Mutational analysis of a nanobody designed against a Pseudomonas DUF3757 protein

The target is a DUF3757 domain-containing protein from Pseudomonas: MHKLLILSAFTTLAYAGGALADSCPNASDITQKPMGQGFAYTAPGGWSGDNPVADEGDIKSFKFTAVKLNTEVALCDFEGSGPMAGARLALREAKTPDQGDWKDGFCKSGSNNPQDCTFK

The starting nanobody (VHH), numbered sequentially along its chain, is: EVQLVESGGGQVETGGSLRLSCQASGSPFRPRVTAWFRQRPGKEREFVATIVWEDDKKTYGSSVKGRFTISRDNAKSTVYLQMNSLKPEDTAVYYCYAYGKFFDSWGQGTQVTVSS

This is the structural model for those sequences.
């Protein structure tokens, strides 16, 4: 009886995975913060990563290029126009491929549209 | 994934030389940039050198310019840091970093200790 607290365990979490496919964040939603060298990047949904060789202006050239799904982490790749410009944003959640040209947990986007590569 | 392993660290006297190596393994290694960073005791990690793989452009931190040289060997998937005229303030853990299409990776670090 007492264990009906489990009720509160919130099958609400089931929403996130079951009904709607996810995708990487849009490049325009990435924000940056200076760090001692380079920049840290974040995006809505808990995405984060850093680039220790980045310049402040690199973010303006970011385009989504690919996503890799590993066992415990999803990795969204963004490339910029210079050789050092780019970001790999991580979300520490297990995800599985949904729509897109998935091969071994890897999906590339030629159109730079995150919805080319969806996952759950 | 690309894995980076540094080697060549150790103890050396002031004025001496060391050569660090950073060898990549795991996946095809096609970086856009490789770099060396270091973390001195009690300090934030700081930039040491970069090399851009497309054109071999090299950049150095002001404290090491003229004493350190970055280079690479594509056939061995290896980046080097030649450190000459070493000083006690060069004592640090040295880290290799690589950035390229669909990867970024840090090495585990190698200790360099420069004694008086």
């Amino acid at each position: 009886m007492h264990k009906l607290l489990i009720l509160s365990a919130f099958t609400t979490l089931a929403y996130a995975g079951g009904a709607l496919a996810d995708s990487c964040p849009n490049a325009s939603d990435i924000t940056q913060k200076p760090m001692g060298q380079g920049f840290a990047y974040t995006a809505p949904g808990g995405w984060s990563g850093d680039n220790p060789v980045a310049d402040e202006g690199d973010i303006k050239s970011f385009k989504f290029t690919a996503v890799k799904l590993n066992t415990e982490v999803a990795l969204c790749d963004f490339e910029g126009s210079g050789p050092m410009a780019g970001a790999r944003l991580a979300l520490r959640e297990a995800k599985t491929p949904d729509q897109g040209d998935w091969k071994d947990g890897f999906c590339k986007s030629g159109s730079n549209n995150p919805q080319d590569c969806t996952f759950k | 994934e690309v894995q980076l392993v540094e080697s060549g660290g150790g103890q050396v006297e002031t004025g001496g030389s060391l050569r660090l190596s950073c060898q990549a393994s795991g996946s095809p290694f096609r970086p856009r940039v490789t770099a060396w960073f270091r973390q001195r005791p009690g300090k934030e990690r700081e930039f040491v050198a970069t090399i851009v793989w497309e054109d071999d452009k090299k950049t150095y931190g002001s404290s090491v310019k003229g004493r350190f040289t970055i280079s690479r060997d594509n056939a061995k998937s290896t980046v080097y840091l030649q450190m000459n005229s070493l000083k006690p303030e060069d004592t640090a853990v040295y880290y290799c970093y690589a950035y390229g299409k669909f990867f970024d990776s840090w090495g585990q670090g190698t200790q360099v200790t420069v004694s008086s």

All structures and mutational effects described here are computational predictions, assessed at the binding interface, and none is measured.

The framework of comparison begins with the starting design as the incumbent. Phe103Gln, in the binder's CDR3, is expected to reduce affinity greatly. Phe103 only grazes target Arg88, yet the mutant cannot be placed on the target with confidence. So slight a contact does not explain the loss, although the ring may help to shape CDR3.

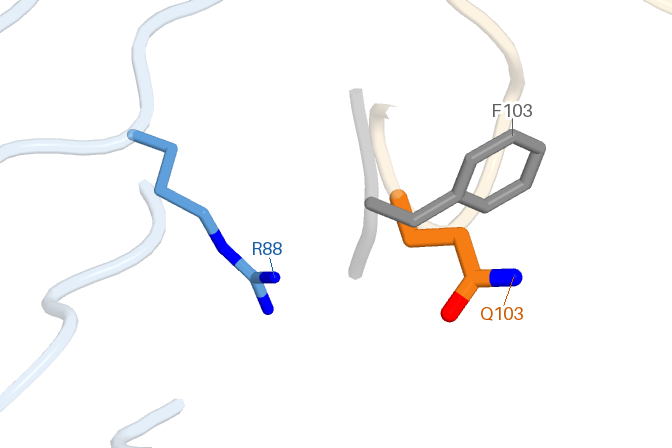
Phe103Gln is shown with target Arg88, with the old side chain in gray, the new one in orange and the target residue in blue. These views use one predicted model apiece and draw its polar contacts as dashes; only those that persist from model to model count as bonds in the text.

Phe103Asp ranks lower than the incumbent. Aspartate could in principle pair with target Arg88, but it makes no lasting contact with the target. Binder Tyr99 also loses its packing on target Gly86, and binder Phe102 its packing on target Lys108, suggesting that position 103 influences how its neighbors sit.

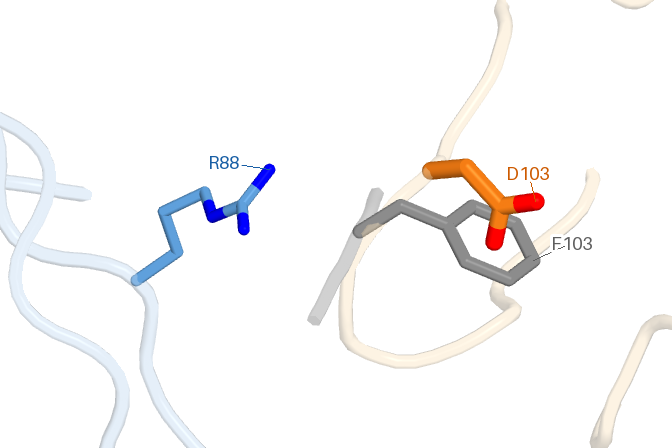
Phe103Asp is shown beside target Arg88.

With Arg32Leu, in CDR1, the modelled interaction gets much weaker. Arg32 hydrogen-bonds to the backbone of target Gly82 and Pro83 and rests against the proline ring. The leucine mutant has no reliable docked position, plausibly because a hydrocarbon side chain cannot donate hydrogen bonds to this target loop.

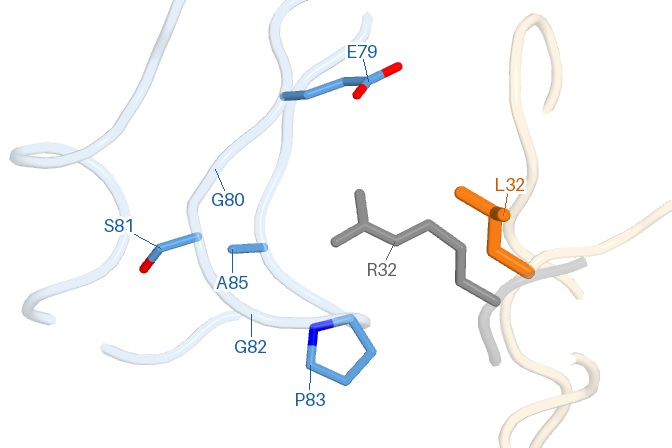
Arg32Leu is shown with target Glu79, Gly80, Ser81, Gly82, Pro83 and Ala85.

The Arg32His mutant is predicted to bind more weakly than the incumbent. The hydrogen bonds to target Gly82 and Pro83 disappear, leaving a glancing contact with Pro83. Histidine can donate a hydrogen bond, but it is shorter than arginine and usually neutral, so polarity alone appears insufficient.

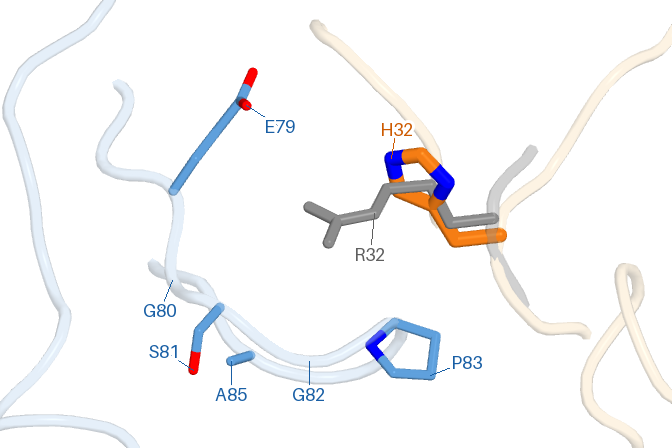
Arg32His is shown with the target segment from Glu79 to Pro83.

Phe102Gln, in CDR3, is expected to hurt binding. The Phe102 ring lies against target Ala66, Asp77, Phe106 and Lys108, while a backbone hydrogen bond links the residue to target Arg88. Glutamine keeps that bond and the contacts with Asp77 and Phe106 but loses Ala66 and Lys108. A narrow, polar side chain probably covers this surface less well than a ring.

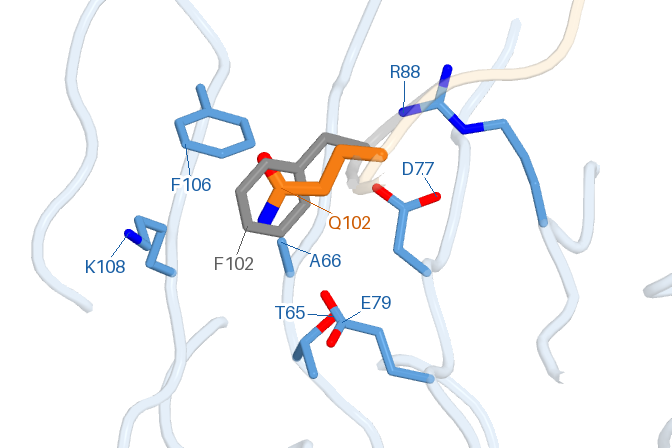
Phe102Gln is shown among target residues including Ala66, Asp77, Arg88, Phe106 and Lys108.

Tyr97Met, at the base of CDR3, ranks far lower than the incumbent. Tyr97 sits against target Pro52 and Val53, and with methionine the prediction yields no dependable complex. Aromatic rings often stack well on proline, and a flexible chain may be a poor substitute even when it is hydrophobic.

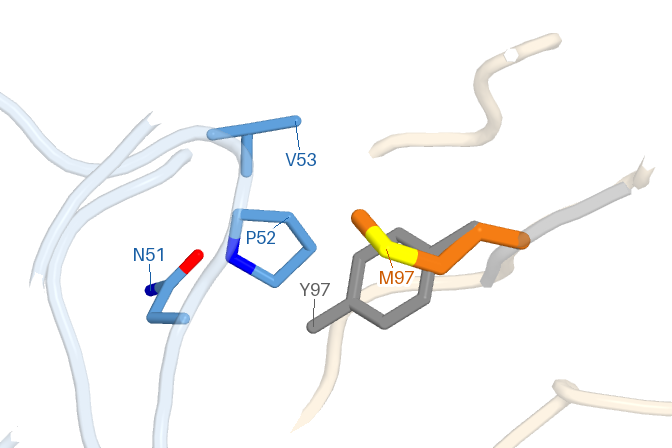
Tyr97Met is laid onto the earlier design's pose, with target Asn51, Pro52 and Val53.

Asp104Glu, in CDR3, leaves predicted affinity essentially unchanged and is not retained. Aspartate brushes target Asp50 and Arg88, and the longer glutamate adds only a marginal contact with target Pro52. Both acids seem to remain at the periphery of the interface.

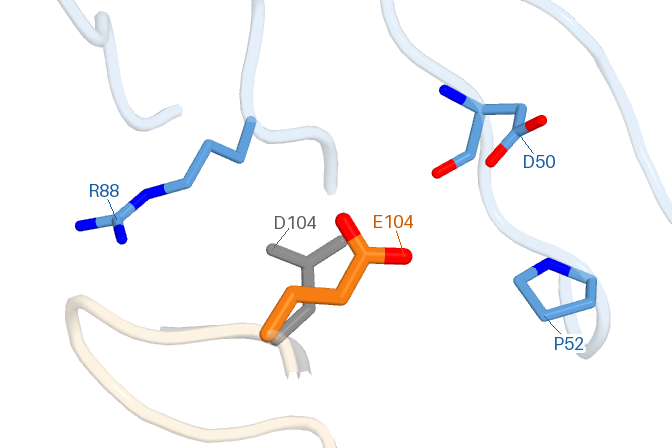
Asp104Glu is shown with target Asp50, Pro52 and Arg88.

For Phe102Lys, a large drop in affinity is predicted. The ring's contacts with target Ala66, Asp77, Phe106 and Lys108 give way to an uncertain binding mode. Although Asp77 offers an opposite charge, lysine lacks a flat packing face and may be repelled by target Arg88 and Lys108.

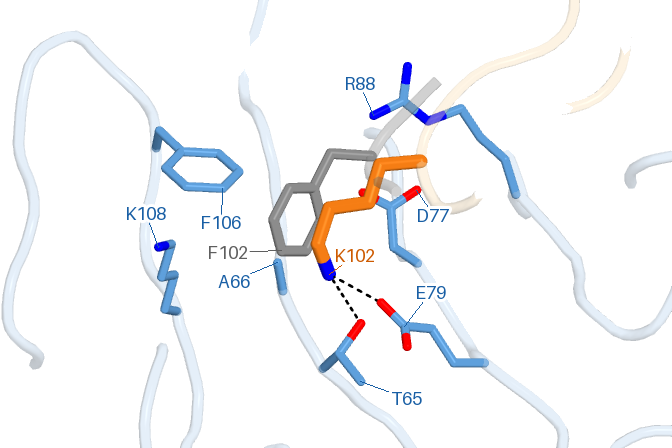
Phe102Lys is shown with target residues including Ala66, Asp77, Arg88, Phe106 and Lys108.

Phe103Glu makes the modelled interaction much weaker. The light contact with target Arg88 is not replaced by any identifiable salt bridge, as the mutant finds no reliable placement. Together with the glutamine and aspartate results, this suggests that polar side chains cannot fill the ring's role.

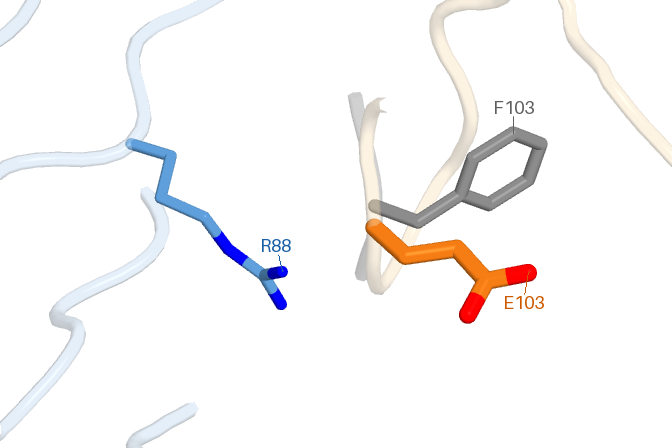
Phe103Glu is shown next to target Arg88.

Phe102Tyr is expected to enhance affinity, and the mutant becomes the incumbent. Tyrosine preserves the packing against target Ala66, Asp77, Phe106 and Lys108, along with the backbone hydrogen bond to target Arg88. These unchanged contacts do not explain the gain. The hydroxyl may suit the charged surroundings of the ring, but no new hydrogen bond is seen.

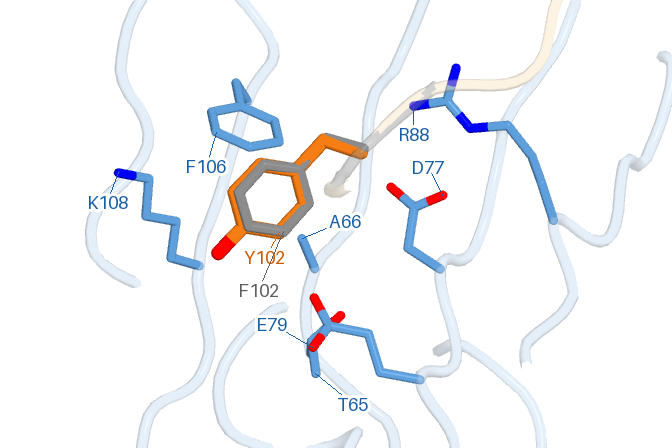
Phe102Tyr is shown among target residues including Ala66, Asp77, Arg88, Phe106 and Lys108.

Tyr97Asn, made on the Phe102Tyr background, is predicted to bind far more weakly than that incumbent. A small amide replaces the ring that covers target Pro52 and Val53, and the nanobody's position becomes uncertain. Asparagine is presumably too short and polar for this nonpolar patch.

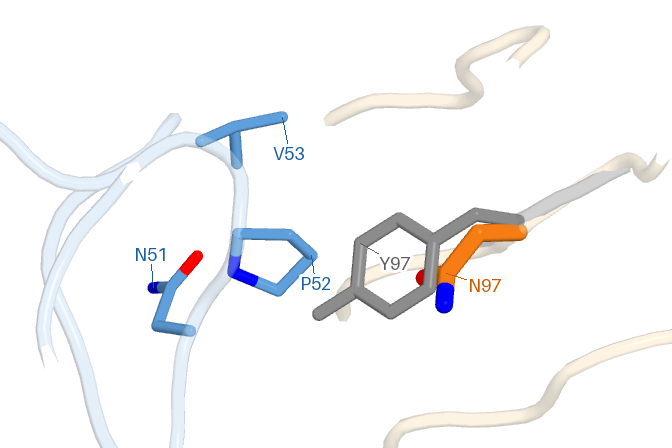
Tyr97Asn is superimposed on the earlier design's pose, with target Asn51, Pro52 and Val53.

Tyr99Thr, in CDR3, is expected to reduce affinity. In the incumbent, Tyr99 lies against target Ala85 and Gly86 and hydrogen-bonds to the Ala85 backbone. Threonine makes no persistent target contact, probably because it cannot reach. Added packing between binder Val33 and target Pro83 does not make up the difference.

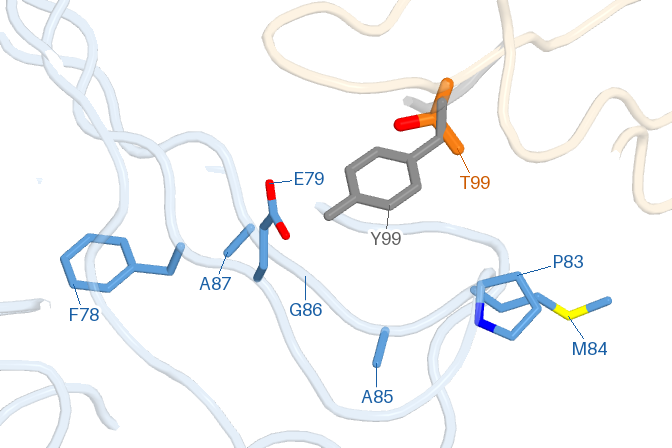
Tyr99Thr is shown with target Phe78, Glu79 and the segment from Pro83 to Ala87.

The Arg32Thr mutant ranks much lower. Arg32 in the incumbent hydrogen-bonds to the backbone of target Gly80, Gly82 and Pro83, whereas threonine retains only the packing against Pro83. Binder Tyr99 also loses its packing on target Ala85. As with leucine and histidine, the likely deficit is the long, charged side chain that engages this loop.

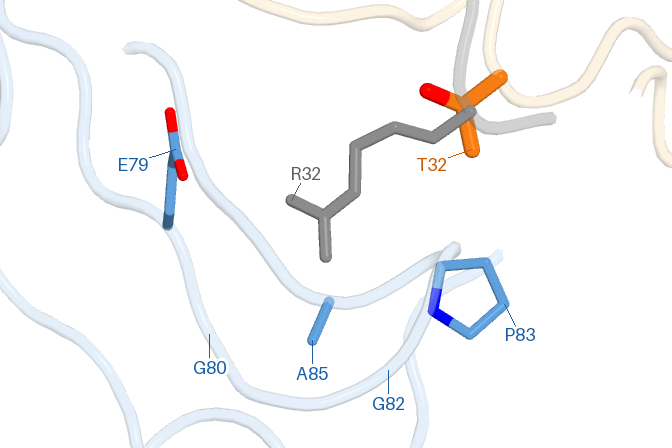
Arg32Thr is shown with target Glu79, Gly80, Gly82, Pro83 and Ala85.

Tyr97Arg is expected to hurt binding severely. Arginine exchanges the packing on target Pro52 and Val53 for a salt bridge with target Asp50 and a hydrogen bond to its backbone. Binder Thr50 and Val52 gain contacts with target Val53 and Met84, respectively. However, binder Arg32 loses its packing on target Pro83, and binder Phe37 its packing on target Gln37 and Val53. The new charge pair thus appears to come at the cost of a poorer overall fit.

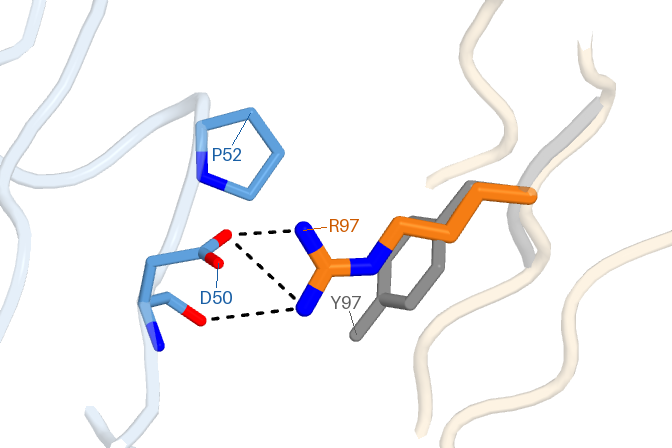
Tyr97Arg is shown with target Asp50 and Pro52, with the old binder laid onto the new pose.

With Lys101Glu, in CDR3, predicted affinity falls sharply. Lys101 lies against target Glu79, and the mutant gives no trustworthy docked structure. Reversing the charge would put one carboxylate beside another, so repulsion is a plausible cause.

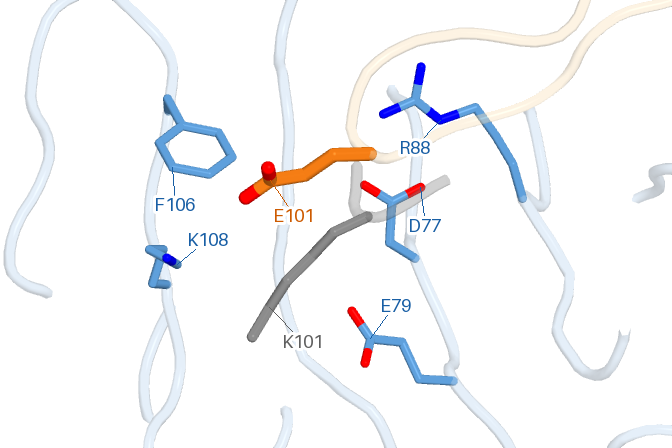
Lys101Glu is shown with target Asp77, Glu79, Arg88, Phe106 and Lys108.

The Tyr99Lys mutant is predicted to bind more tightly and becomes the incumbent, retaining Phe102Tyr. Lysine gives up the hydrogen bond and packing at target Ala85, keeps the contact with target Gly86 and reaches target Asn51. Given the threonine result, length may matter more here than aromaticity. Lys99 forms no salt bridge, so the gain cannot be assigned to a charge pair at this position.

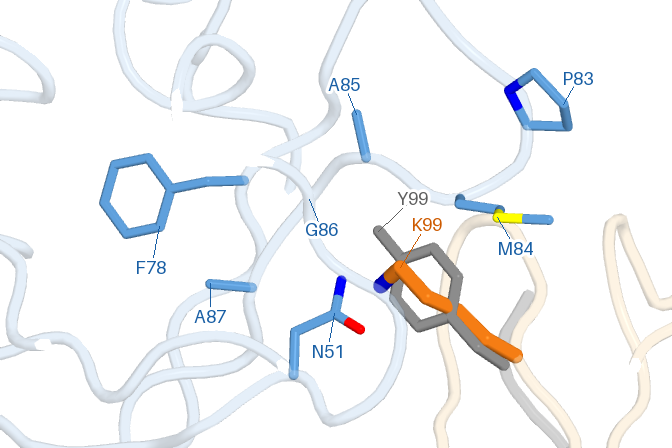
Tyr99Lys is shown with target Asn51, Phe78 and the segment from Pro83 to Ala87.

Phe103Val ranks far lower than the incumbent double mutant. Valine, like phenylalanine, only skims target Arg88, and the changes lie elsewhere. Binder Arg32, Lys99 and Tyr102 lose their packing on target Pro83, Gly86 and Lys108, respectively, while binder Val33 gains target Pro83 and Lys99 gains target Met84. These shifts suggest that Phe103 supports the binding loops in a way that a smaller hydrophobic residue cannot.

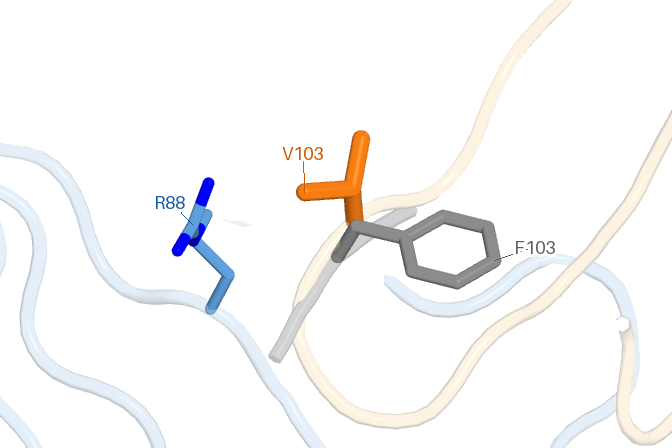
Phe103Val is shown alongside target Arg88.

Tyr97Ala greatly weakens the modelled interaction. Only a methyl group remains where the ring meets target Pro52 and Val53 in the incumbent, and no well-defined complex is predicted. This agrees with the methionine, asparagine and arginine results in pointing to a need for a broad aromatic face.

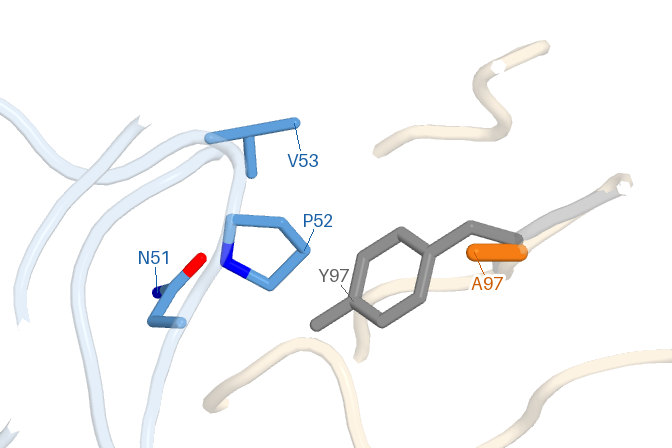
Tyr97Ala is overlaid on the earlier design's pose, with target Asn51, Pro52 and Val53.

The best design overall is Tyr99Lys/Phe102Tyr, which ranks far higher than the start and has a confidently predicted interface. Its sequence is: EVQLVESGGGQVETGGSLRLSCQASGSPFRPRVTAWFRQRPGKEREFVATIVWEDDKKTYGSSVKGRFTISRDNAKSTVYLQMNSLKPEDTAVYYCYAKGKYFDSWGQGTQVTVSS

In this model, binder Arg32 and Lys101 both form salt bridges with target Glu79, and binder Glu1 forms one with target Arg88. Arg32 still rests on target Pro83, although its earlier hydrogen bonds to the loop backbone are not seen. Binder Tyr102 contacts target Ala66, Phe106 and Lys108 and keeps its backbone hydrogen bond to Arg88.

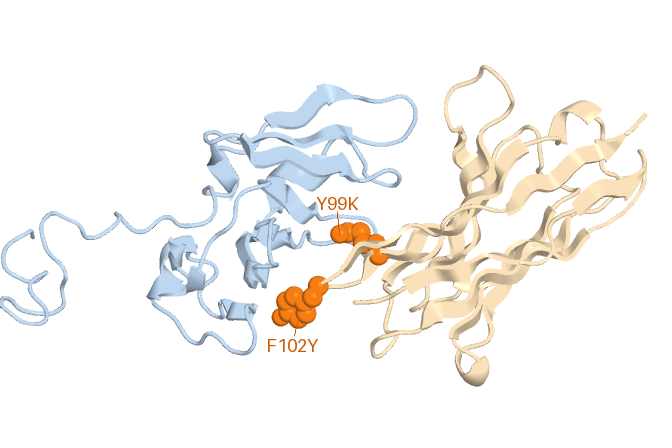
The final complex is shown with the target in pale blue, the binder in pale orange and the Tyr99Lys/Phe102Tyr side chains as orange spheres.

For this target, the predictions favor aromatic packing at two sites combined with long, basic side chains. Binder position 97 prefers tyrosine against target Pro52 and Val53, and position 102 prefers a ring, tyrosine over phenylalanine, against target Ala66, Phe106 and Lys108. Binder Arg32 and Lys101 suit the region around target Glu79, while Lys99 reaches target Asn51 and Gly86. Binder Phe103 is best kept despite its minimal contact, whereas position 104 accepts either acid. Further packing, not tested by mutation, comes from binder Val33, Thr50 and Val52 around target Pro83 and Met84, and from binder Phe37, Phe47 and Trp106 around target Gln37, Pro52 and Val53. The predictions disfavor removing the ring at binder positions 97, 102 or 103, shortening the side chain at 32 or 99, reversing the charge at 101, and trading the packing at 97 for a salt bridge.